# Antibody Fv variants against endoribonuclease L-PSP

Target, endoribonuclease L-PSP: MKKISRNNPESMPKPVGNYSHITRVPKGAGLIVTSGQVGTDMNGEVPEQLNDQVANTFANMKKLLESEGLSHDSVIKVNIWATEEIDWDYFYTKWDEWFQGEYPSMTIAYISALGLPELKIEIELWCAEIE

Starting Fv: VH: QVQLVQSGAEVKKPGASVKVSCKASGYTFKAHWLNWVRQAPGQGLEWMGDISPNQGNKQYDKKFQGRVTMTRDTSISTAYMELSRLRSDDTAVYYCAREVQRFYIIQGFDVWGQGTTVTVSS VL: DIQMTQSPSFLSASVGDRVTITCRASQGISNNLAWYQQKPEKAPKRLIYAKFKDKSGVPSRFSGSGSGTEFTLTISSLQPEDFATYYCQQIYTDFLTFGQGTKLEIK

Modelled complex:
Amino acid sequence: MKKISRNNPESMPKPVGNYSHITRVPKGAGLIVTSGQVGTDMNGEVPEQLNDQVANTFANMKKLLESEGLSHDSVIKVNIWATEEIDWDYFYTKWDEWFQGEYPSMTIAYISALGLPELKIEIELWCAEIE
Amino acid sequence: QVQLVQSGAEVKKPGASVKVSCKASGYTFKAHWLNWVRQAPGQGLEWMGDISPNQGNKQYDKKFQGRVTMTRDTSISTAYMELSRLRSDDTAVYYCAREVQRFYIIQGFDVWGQGTTVTVSS
Amino acid sequence: DIQMTQSPSFLSASVGDRVTITCRASQGISNNLAWYQQKPEKAPKRLIYAKFKDKSGVPSRFSGSGSGTEFTLTISSLQPEDFATYYCQQIYTDFLTFGQGTKLEIK
Repeated sequence: MKKISRNNPESMPKPVGNYSHITRVPKGAGLIVTSGQVGTDMNGEVPEQLNDQVANTFANMKKLLESEGLSHDSVIKVNIWATEEIDWDYFYTKWDEWFQGEYPSMTIAYISALGLPELKIEIELWCAEIE
Repeated sequence: QVQLVQSGAEVKKPGASVKVSCKASGYTFKAHWLNWVRQAPGQGLEWMGDISPNQGNKQYDKKFQGRVTMTRDTSISTAYMELSRLRSDDTAVYYCAREVQRFYIIQGFDVWGQGTTVTVSS
Repeated sequence: DIQMTQSPSFLSASVGDRVTITCRASQGISNNLAWYQQKPEKAPKRLIYAKFKDKSGVPSRFSGSGSGTEFTLTISSLQPEDFATYYCQQIYTDFLTFGQGTKLEIK
């Protein structure tokens, strides 16, 4: 079958969050990759608080995928970089709302800084397009 | 509001099977593992196993392997626990419970079903 | 499997007393332990996970401490509604085992 499959093999430890250990993309799928998205609003402003940047970043990712005719089920990998400890209860509210149980593969790293000093989170998406 | 509502009490004979249901509401069903815990009369809590509603992955405590089957139906946000070859010492209250896990931290069970009494007697 | 051993199994105390319940793990579990309260014929209720109180409004008289293999639940001034059975649970591995319980009675 030609579709994206997301798996947590029983031979692996239980995932430590809502993500898939492995995402398999069928042969011949198109690959779409985004630049890292950040918490800027339409006026170019970045909120001070991390959770507000998280909300804006998710909104920006949704808009970007929609502009390409893609949706959450197109996402195969999410890379997250943060400069402050993520409020995981809040983050997972946005994450679960968007992916609705169809969770991509995911990596998170804490780093010392992003491209601008006011940025606290940046998220990059890798997507697959079938046909 | 978050709720887990379980099926009603069951009376069974030794050798039979019982299937208990646990219907979730008020949250994203696929976002939380569901656990089954039993409690015999006057006894403590005994973890039986868990299931991922998302992919159906299961883990059973070794005491119940071979007799327990945990399943779910995501279309109706319902998990099931079936225990076969019942004996009198399987008489207990059976609970489903929602597990909370935040990236690499398990936080235990924040919401419990009301419990289902299963009585096994001749 | 990680074995969880509670002590005492039974505790008799008066309103206003300070009580301590101990839970011991068969191997190190860092601070990965939860505490539950269960009243007769009710489902258990989570009180504490790791060193945090449940957001459901757990009274300030309840506190958890310890790490590694030995953990305590302390009730600083016992109230009538605190007479219940208390369980610890290791939340370190995927096999989420419970202690055998501590029944707290009024005396």

Binder residues are labelled heavy or light and numbered sequentially along each chain; all other residues belong to the target. The site combined a stretch near the target's N-terminus, including Lys14 and Val16, with a hydrophobic patch around Trp88 and Met106. Acidic Asp89 lay beside that patch, and a loop presented Gly101 and Glu102. Every structure and outcome here came from computational prediction, and none was measured in a laboratory.

## Round 1: proline in place of heavy Phe103

The starting Fv served as the first template. Proline replaced heavy Phe103 in CDR-H3, which had rested against Trp88, Met106 and Ile108 and shared a backbone hydrogen bond with Val16. Carrying proline, the binder was predicted to attach far more firmly, and it became the template.

The proline ring met Trp88, Tyr92 and Met106. Nearby, heavy Gln101 gained a hydrogen bond to the Gly17 backbone, heavy Tyr104 reached Tyr19, and heavy Ile106 reached Val16. A compact residue that restricts the backbone probably let the whole loop settle more snugly.

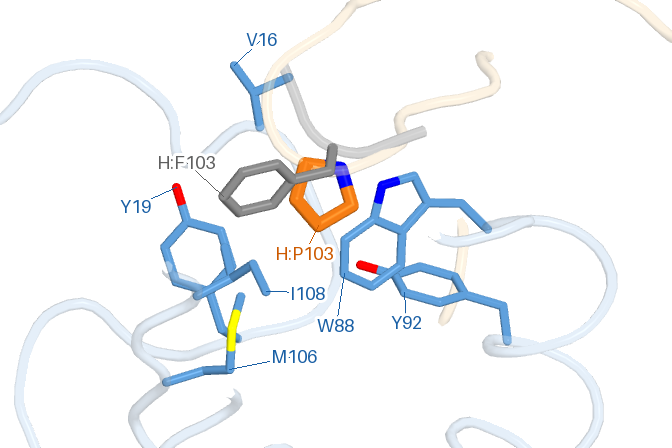
Proline (orange) in place of heavy Phe103 (gray), with target residues including Trp88, Tyr92 and Met106 in blue. Throughout, dashed lines are the polar contacts of just the one model drawn; only those that persist from model to model count as bonds in the text.

## Round 2: serine in place of heavy Asn54, alanine in place of heavy Gln101

Heavy Asn54 in CDR-H2 had hydrogen-bonded to the Gly101 backbone, while heavy Gln101 in CDR-H3 had touched Val16 and bonded to Gly17. Against the template, the advantage in predicted binding went to the variant, and both substitutions were carried forward.

Serine kept the bond to Gly101. Alanine stayed against Val16 without the Gly17 bond, and heavy Gln55 lost its packing against Asn8. These contacts did not explain the gain, and neither substitution could be credited alone.

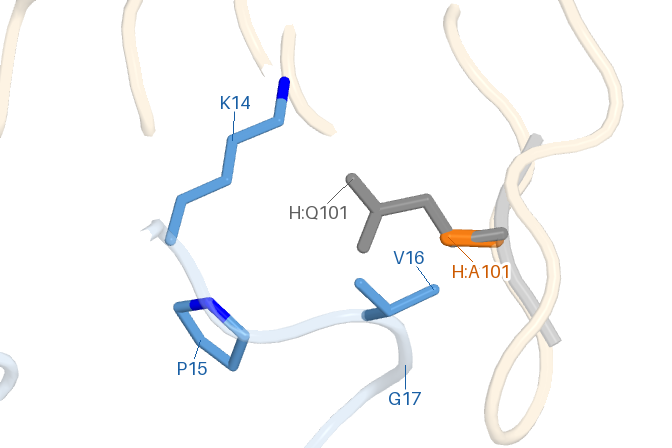
Alanine in place of heavy Gln101, with target Val16 and Gly17.

## Round 3: tyrosine in place of heavy Ile105

Heavy Ile105 in CDR-H3 had only grazed Val16. The binder was modified with tyrosine there, and its computed affinity held steady, so the template was unchanged.

Tyrosine was just as peripheral, although heavy Ile106 lost contact with Val16. The larger ring apparently found no useful surface to cover.

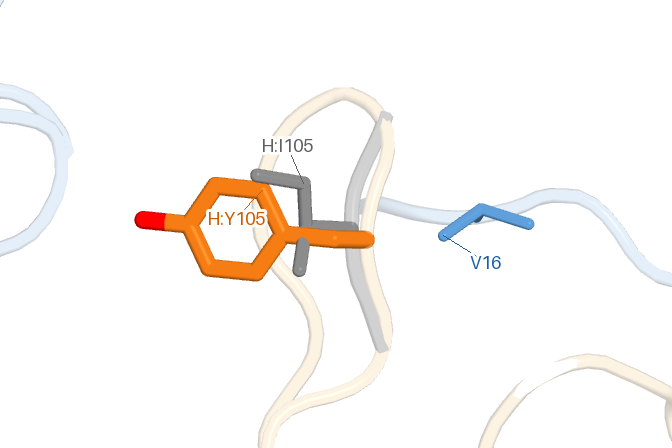
Tyrosine in place of heavy Ile105, with target Val16.

## Round 4: aspartate in place of heavy Glu99

Heavy Glu99 in CDR-H3 had formed a salt bridge with Lys14. With aspartate, the binder was expected to hold the target far less firmly, and the template kept glutamate.

The salt bridge survived, so the contacts alone did not account for the loss. Aspartate is one methylene shorter, and reaching a lysine also held by heavy Asp50 and heavy Trp33 may have strained the arrangement.

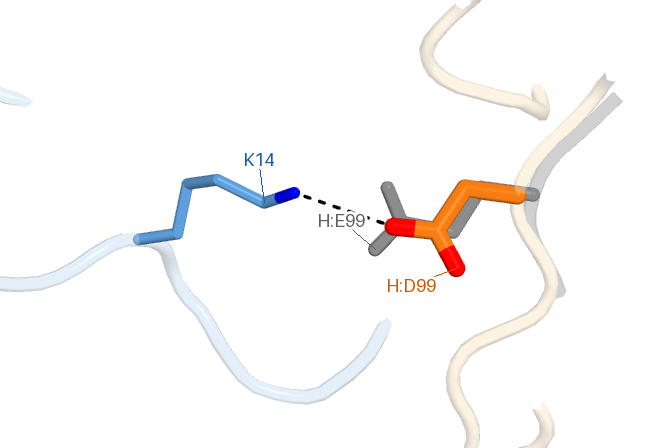
Aspartate in place of heavy Glu99, with target Lys14.

## Round 5: serine in place of light Asp94

Light Asp94 in CDR-L3 had lain against Pro13 and Lys14 and hydrogen-bonded to the Lys14 backbone. In modelled binding, the serine variant tied with the template and was not adopted.

Serine retained only the packing against Lys14, while heavy Gln55 regained its packing against Asn8. The charge and hydrogen bond at this light-chain position seemed dispensable.

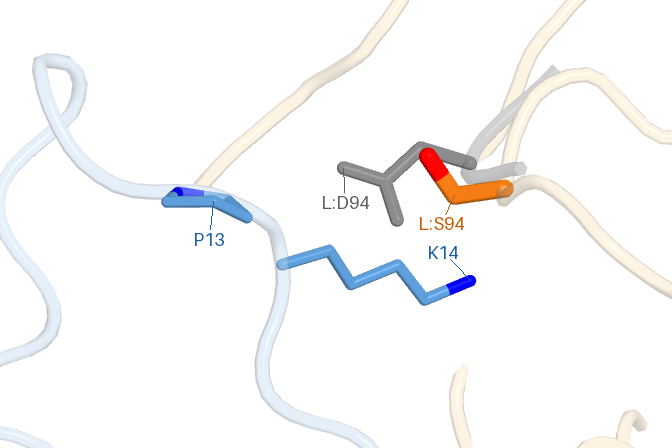
Serine in place of light Asp94, with target Pro13 and Lys14.

## Round 6: glycine in place of heavy Tyr104, serine in place of heavy Ile105

In CDR-H3, heavy Tyr104 had covered Tyr19, Met106 and Ile108, whereas heavy Ile105 had scarcely reached Val16. Both side chains were cut back, and predicted affinity stayed about level. The template stood.

Glycine and serine each merely brushed Val16. The contacts did not explain why losing the aromatic packing cost so little.

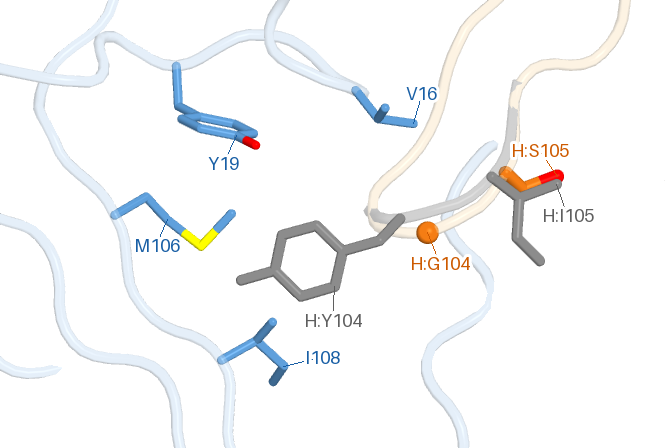
Glycine and serine in place of heavy Tyr104 and heavy Ile105, with target Val16, Tyr19, Met106 and Ile108.

## Round 7: isoleucine in place of heavy Thr28

Heavy Thr28 in CDR-H1 had leaned on Gln100. Carrying isoleucine, the binder was predicted to attach more firmly, and this variant became the template.

Isoleucine kept that contact and extended to Asp96 on the adjoining helix. Branched like threonine but larger and nonpolar, it probably buried more surface against the carbon portions of these polar side chains.

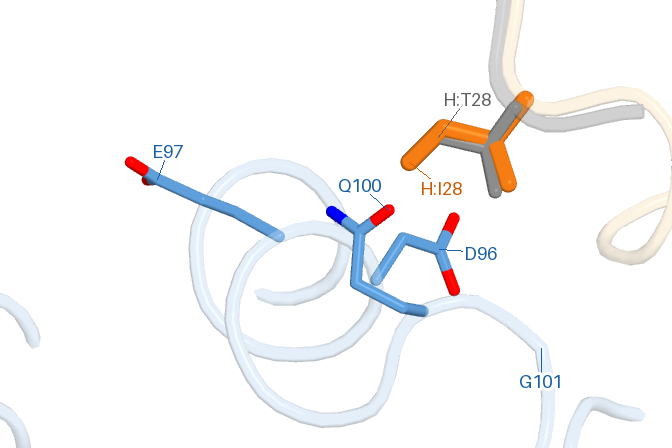
Isoleucine in place of heavy Thr28, with target Asp96 and Gln100.

## Round 8: histidine in place of heavy Arg102

Heavy Arg102 in CDR-H3 had lain along Trp88 and Tyr92 and formed a salt bridge with Asp89. Between variant and template, computed binding favored the template by a wide margin, and arginine stayed.

Histidine still touched these residues but offered Asp89 a hydrogen bond instead of a salt bridge. The template's backbone hydrogen bond from heavy Pro103 to Trp88 disappeared, and heavy Tyr104 traded its Tyr19 contact for a backbone bond with Val16. Shorter and mostly neutral, histidine likely lacked the reach and charge that suited this helix.

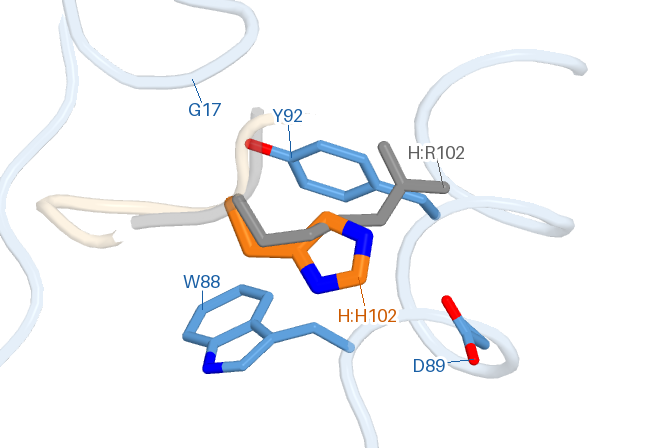
Histidine in place of heavy Arg102, with target Trp88, Asp89 and Tyr92.

## Round 9: tyrosine in place of heavy Ser54, valine in place of heavy Arg102

Heavy Ser54 had bonded to the Gly101 backbone, and heavy Arg102 had engaged Trp88, Asp89 and Tyr92. With both substitutions made, modelled affinity fell, and neither was kept.

Tyrosine rested on Glu102 without the Gly101 bond, and valine preserved the aromatic contacts without the salt bridge. Heavy Gln59 reached Lys14, but the backbone bonds from heavy Ala31 to Asn18 and heavy Pro103 to Trp88 were lost. Missing polar interactions plausibly mattered, though the cost could not be divided between the substitutions.

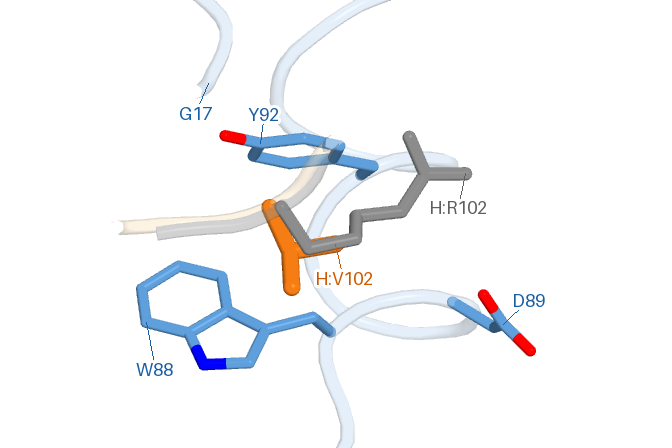
Valine in place of heavy Arg102, with target Trp88, Asp89 and Tyr92.

## Round 10: isoleucine in place of heavy Ser54, arginine in place of heavy Ile106

Heavy Ser54 had supplied the Gly101 hydrogen bond, and heavy Ile106 in CDR-H3 had sat against Val16. Bearing this pair of substitutions, the binder was expected to attach less firmly, so the template remained.

Isoleucine touched Gly101 and Tyr103 without a hydrogen bond, and arginine still met Val16. Heavy Asn57 reached Glu10, while heavy Pro103 lost its Trp88 bond and heavy Tyr104 left Tyr19. Either the missing hydroxyl or a charge beside nonpolar Val16 could have contributed.

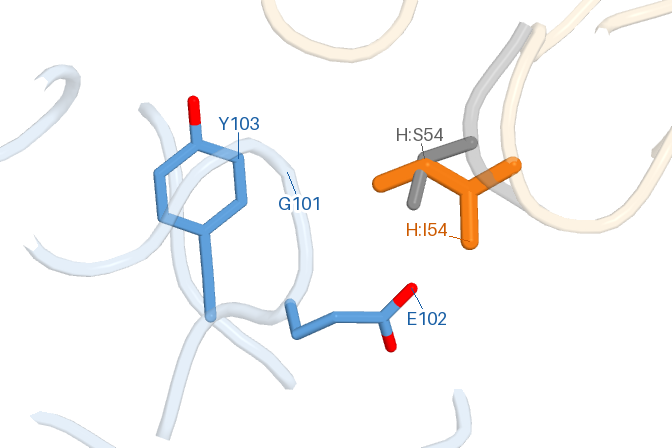
Isoleucine in place of heavy Ser54, with target Gly101, Glu102 and Tyr103.

## Round 11: tyrosine in place of heavy Ile105

The substitution from round 3 recurred, now on the template containing heavy Ile28, where heavy Ile105 still only skimmed Val16. The comparison of predicted binding ended in a tie, and isoleucine stayed.

Tyrosine again made marginal contact, and heavy Ile106 again left Val16. Together with round 6, this suggested a position with little side-chain preference.

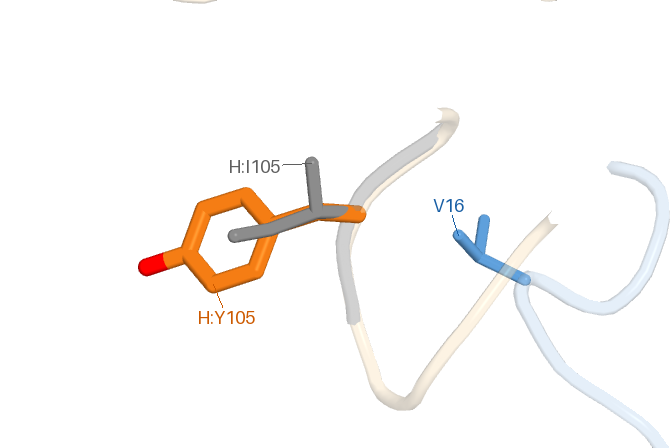
Tyrosine in place of heavy Ile105, shown with target Val16.

## Round 12: valine in place of heavy Ala31

Heavy Ala31 in CDR-H1 had hydrogen-bonded through its backbone to Asn18. The binder received valine there, and its computed affinity fell sharply. The variant was set aside.

Valine touched Asp96 but gave up the Asn18 bond. Heavy Ile28 lost Asp96, heavy Ala101 lost Val16, and heavy Pro103 lost its bond to Trp88. Such scattered losses suggested that the branched side chain was too bulky and shifted CDR-H3 as well as its own loop.

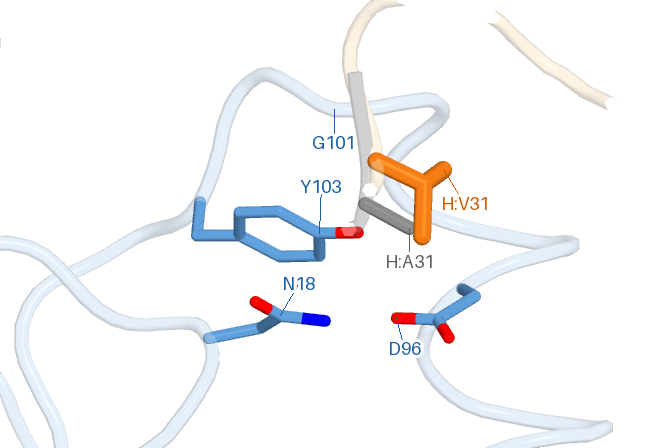
Valine in place of heavy Ala31, with target Asn18 and Asp96.

## Round 13: serine in place of heavy Ala31

Serine next replaced the same alanine, whose backbone had bonded to Asn18. Carrying it, the binder was predicted to attach about as firmly as before, and the template kept alanine.

The Asn18 bond persisted, and the hydroxyl added no contact. Set beside valine, serine implied that small size mattered more here than polarity.

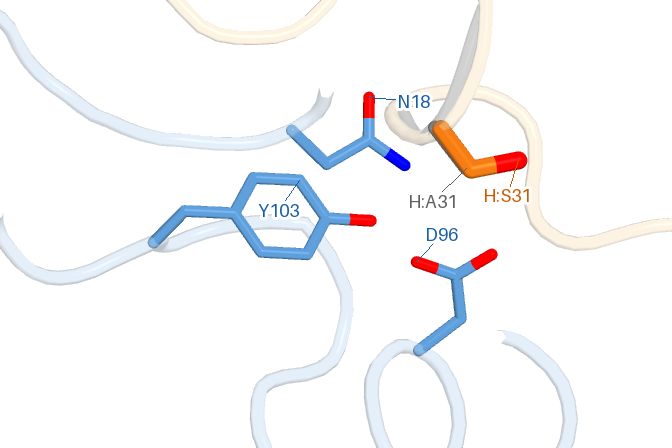
Serine in place of heavy Ala31, with target Asn18, Asp96 and Tyr103.

## Round 14: leucine in place of heavy Gln55

Heavy Gln55 in CDR-H2 had touched Asn7 and hydrogen-bonded to the Arg6 and Asn8 backbones and the Asn8 side chain. In modelled binding, neither variant nor template had the advantage, and glutamine was retained.

Leucine lay against Arg6 and Asn7, and heavy Asn57 gained a hydrogen bond to Asn8, perhaps offsetting the lost polar contacts. Heavy Pro103 also lost its Trp88 bond, so that bond alone was unlikely to explain the earlier declines.

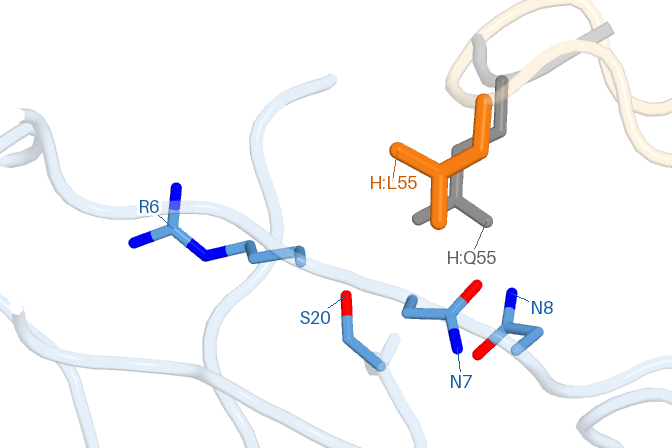
Leucine in place of heavy Gln55, with target Arg6, Asn7 and Asn8.

## Round 15: tryptophan in place of heavy Pro103

Heavy Pro103 had nestled against Trp88, Tyr92 and Met106, its backbone bonded to Trp88. Once tryptophan was introduced, predicted affinity dropped steeply, and the template kept proline.

Tryptophan contacted Tyr19, Trp88 and Met106 but lacked the Tyr92 contact and the backbone bond, and heavy Tyr104 lost Tyr19. As with the original phenylalanine, a large aromatic ring seemed a poor exchange for proline's compact shape and constrained backbone.

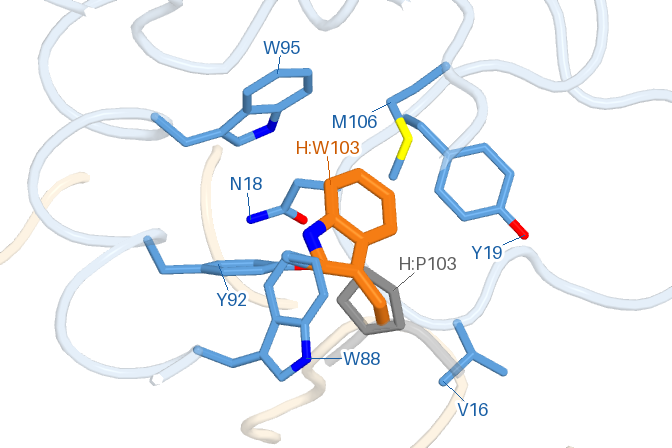
Tryptophan in place of heavy Pro103, with target Tyr19, Trp88, Tyr92 and Met106.

## Round 16: aspartate in place of heavy Lys30, threonine in place of heavy Pro103

Heavy Lys30 in CDR-H1 had touched Gly101 and formed a salt bridge with Glu102, while heavy Pro103 had occupied the Trp88 patch. With both replaced, the binder was expected to attach far less firmly, and the pair was dropped.

The variant could not be placed reliably on the target, so its contacts were unknown. Repulsion from Glu102 and a looser CDR-H3 were both plausible causes, but could not be separated.

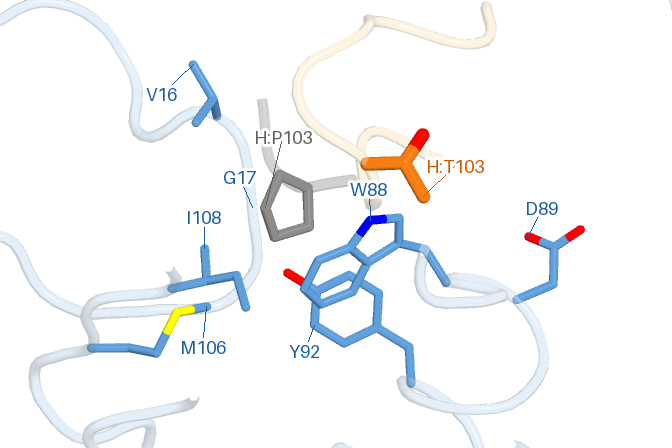
Threonine in place of heavy Pro103, with target Trp88, Tyr92 and Met106.

## Round 17: arginine in place of heavy Ser54, glutamate in place of heavy Gln55

Heavy Ser54 had bonded to Gly101, and heavy Gln55 had engaged Arg6 through Asn8. Against the template, computed binding came out about even, and neither substitution was adopted.

Arginine kept the Gly101 bond, added one to Ser20 and touched Tyr103, while glutamate packed against and bonded to Asn8. Heavy Asn57 and heavy Lys58 reached Glu10, and light Asp94 lost its bond to Lys14. Gains and losses may have balanced, and heavy position 54 appeared to have room for a long side chain.

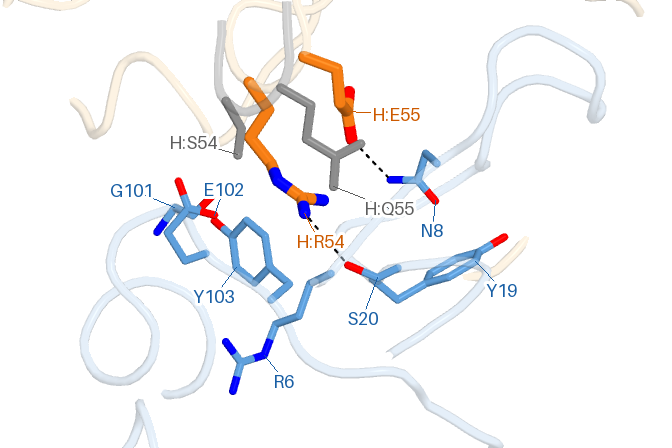
Arginine and glutamate in place of heavy Ser54 and heavy Gln55, with target Asn8, Ser20, Gly101 and Tyr103.

## The resulting design

The best design overall was the template established in round 7: VH: QVQLVQSGAEVKKPGASVKVSCKASGYIFKAHWLNWVRQAPGQGLEWMGDISPSQGNKQYDKKFQGRVTMTRDTSISTAYMELSRLRSDDTAVYYCAREVARPYIIQGFDVWGQGTTVTVSS VL: DIQMTQSPSFLSASVGDRVTITCRASQGISNNLAWYQQKPEKAPKRLIYAKFKDKSGVPSRFSGSGSGTEFTLTISSLQPEDFATYYCQQIYTDFLTFGQGTKLEIK

It carried isoleucine in place of heavy Thr28, serine in place of heavy Asn54, alanine in place of heavy Gln101 and proline in place of heavy Phe103. Its predicted binding was far better than that of the starting Fv, and its interface was modelled with confidence.

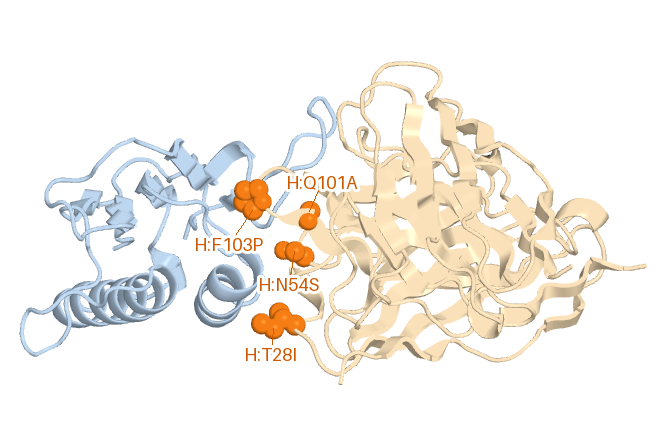
The whole final complex, with the target pale blue, the binder pale orange and the side chains that differ from the start as orange spheres.

## What this target wants from a binder

The predictions favored an interface anchored by CDR-H3: glutamate at heavy 99 to reach Lys14, arginine at heavy 102 to pair with Asp89 beside Trp88 and Tyr92, and proline at heavy 103 against the hydrophobic patch. In CDR-H1 they favored nonpolar isoleucine at heavy 28 and a small residue, alanine or serine, at heavy 31. A hydrogen-bond donor to Gly101 at heavy 54, alanine at heavy 101 and lysine at heavy 30 also fitted the results, although those positions were changed only in pairs of substitutions.

Heavy 55, 104 and 105 and light 94 tolerated the replacements tried, with no predicted gain. The predictions argued against shortening the acid at heavy 99, giving up the long cation at heavy 102, placing a large aromatic at heavy 103, or adding branched bulk at heavy 31.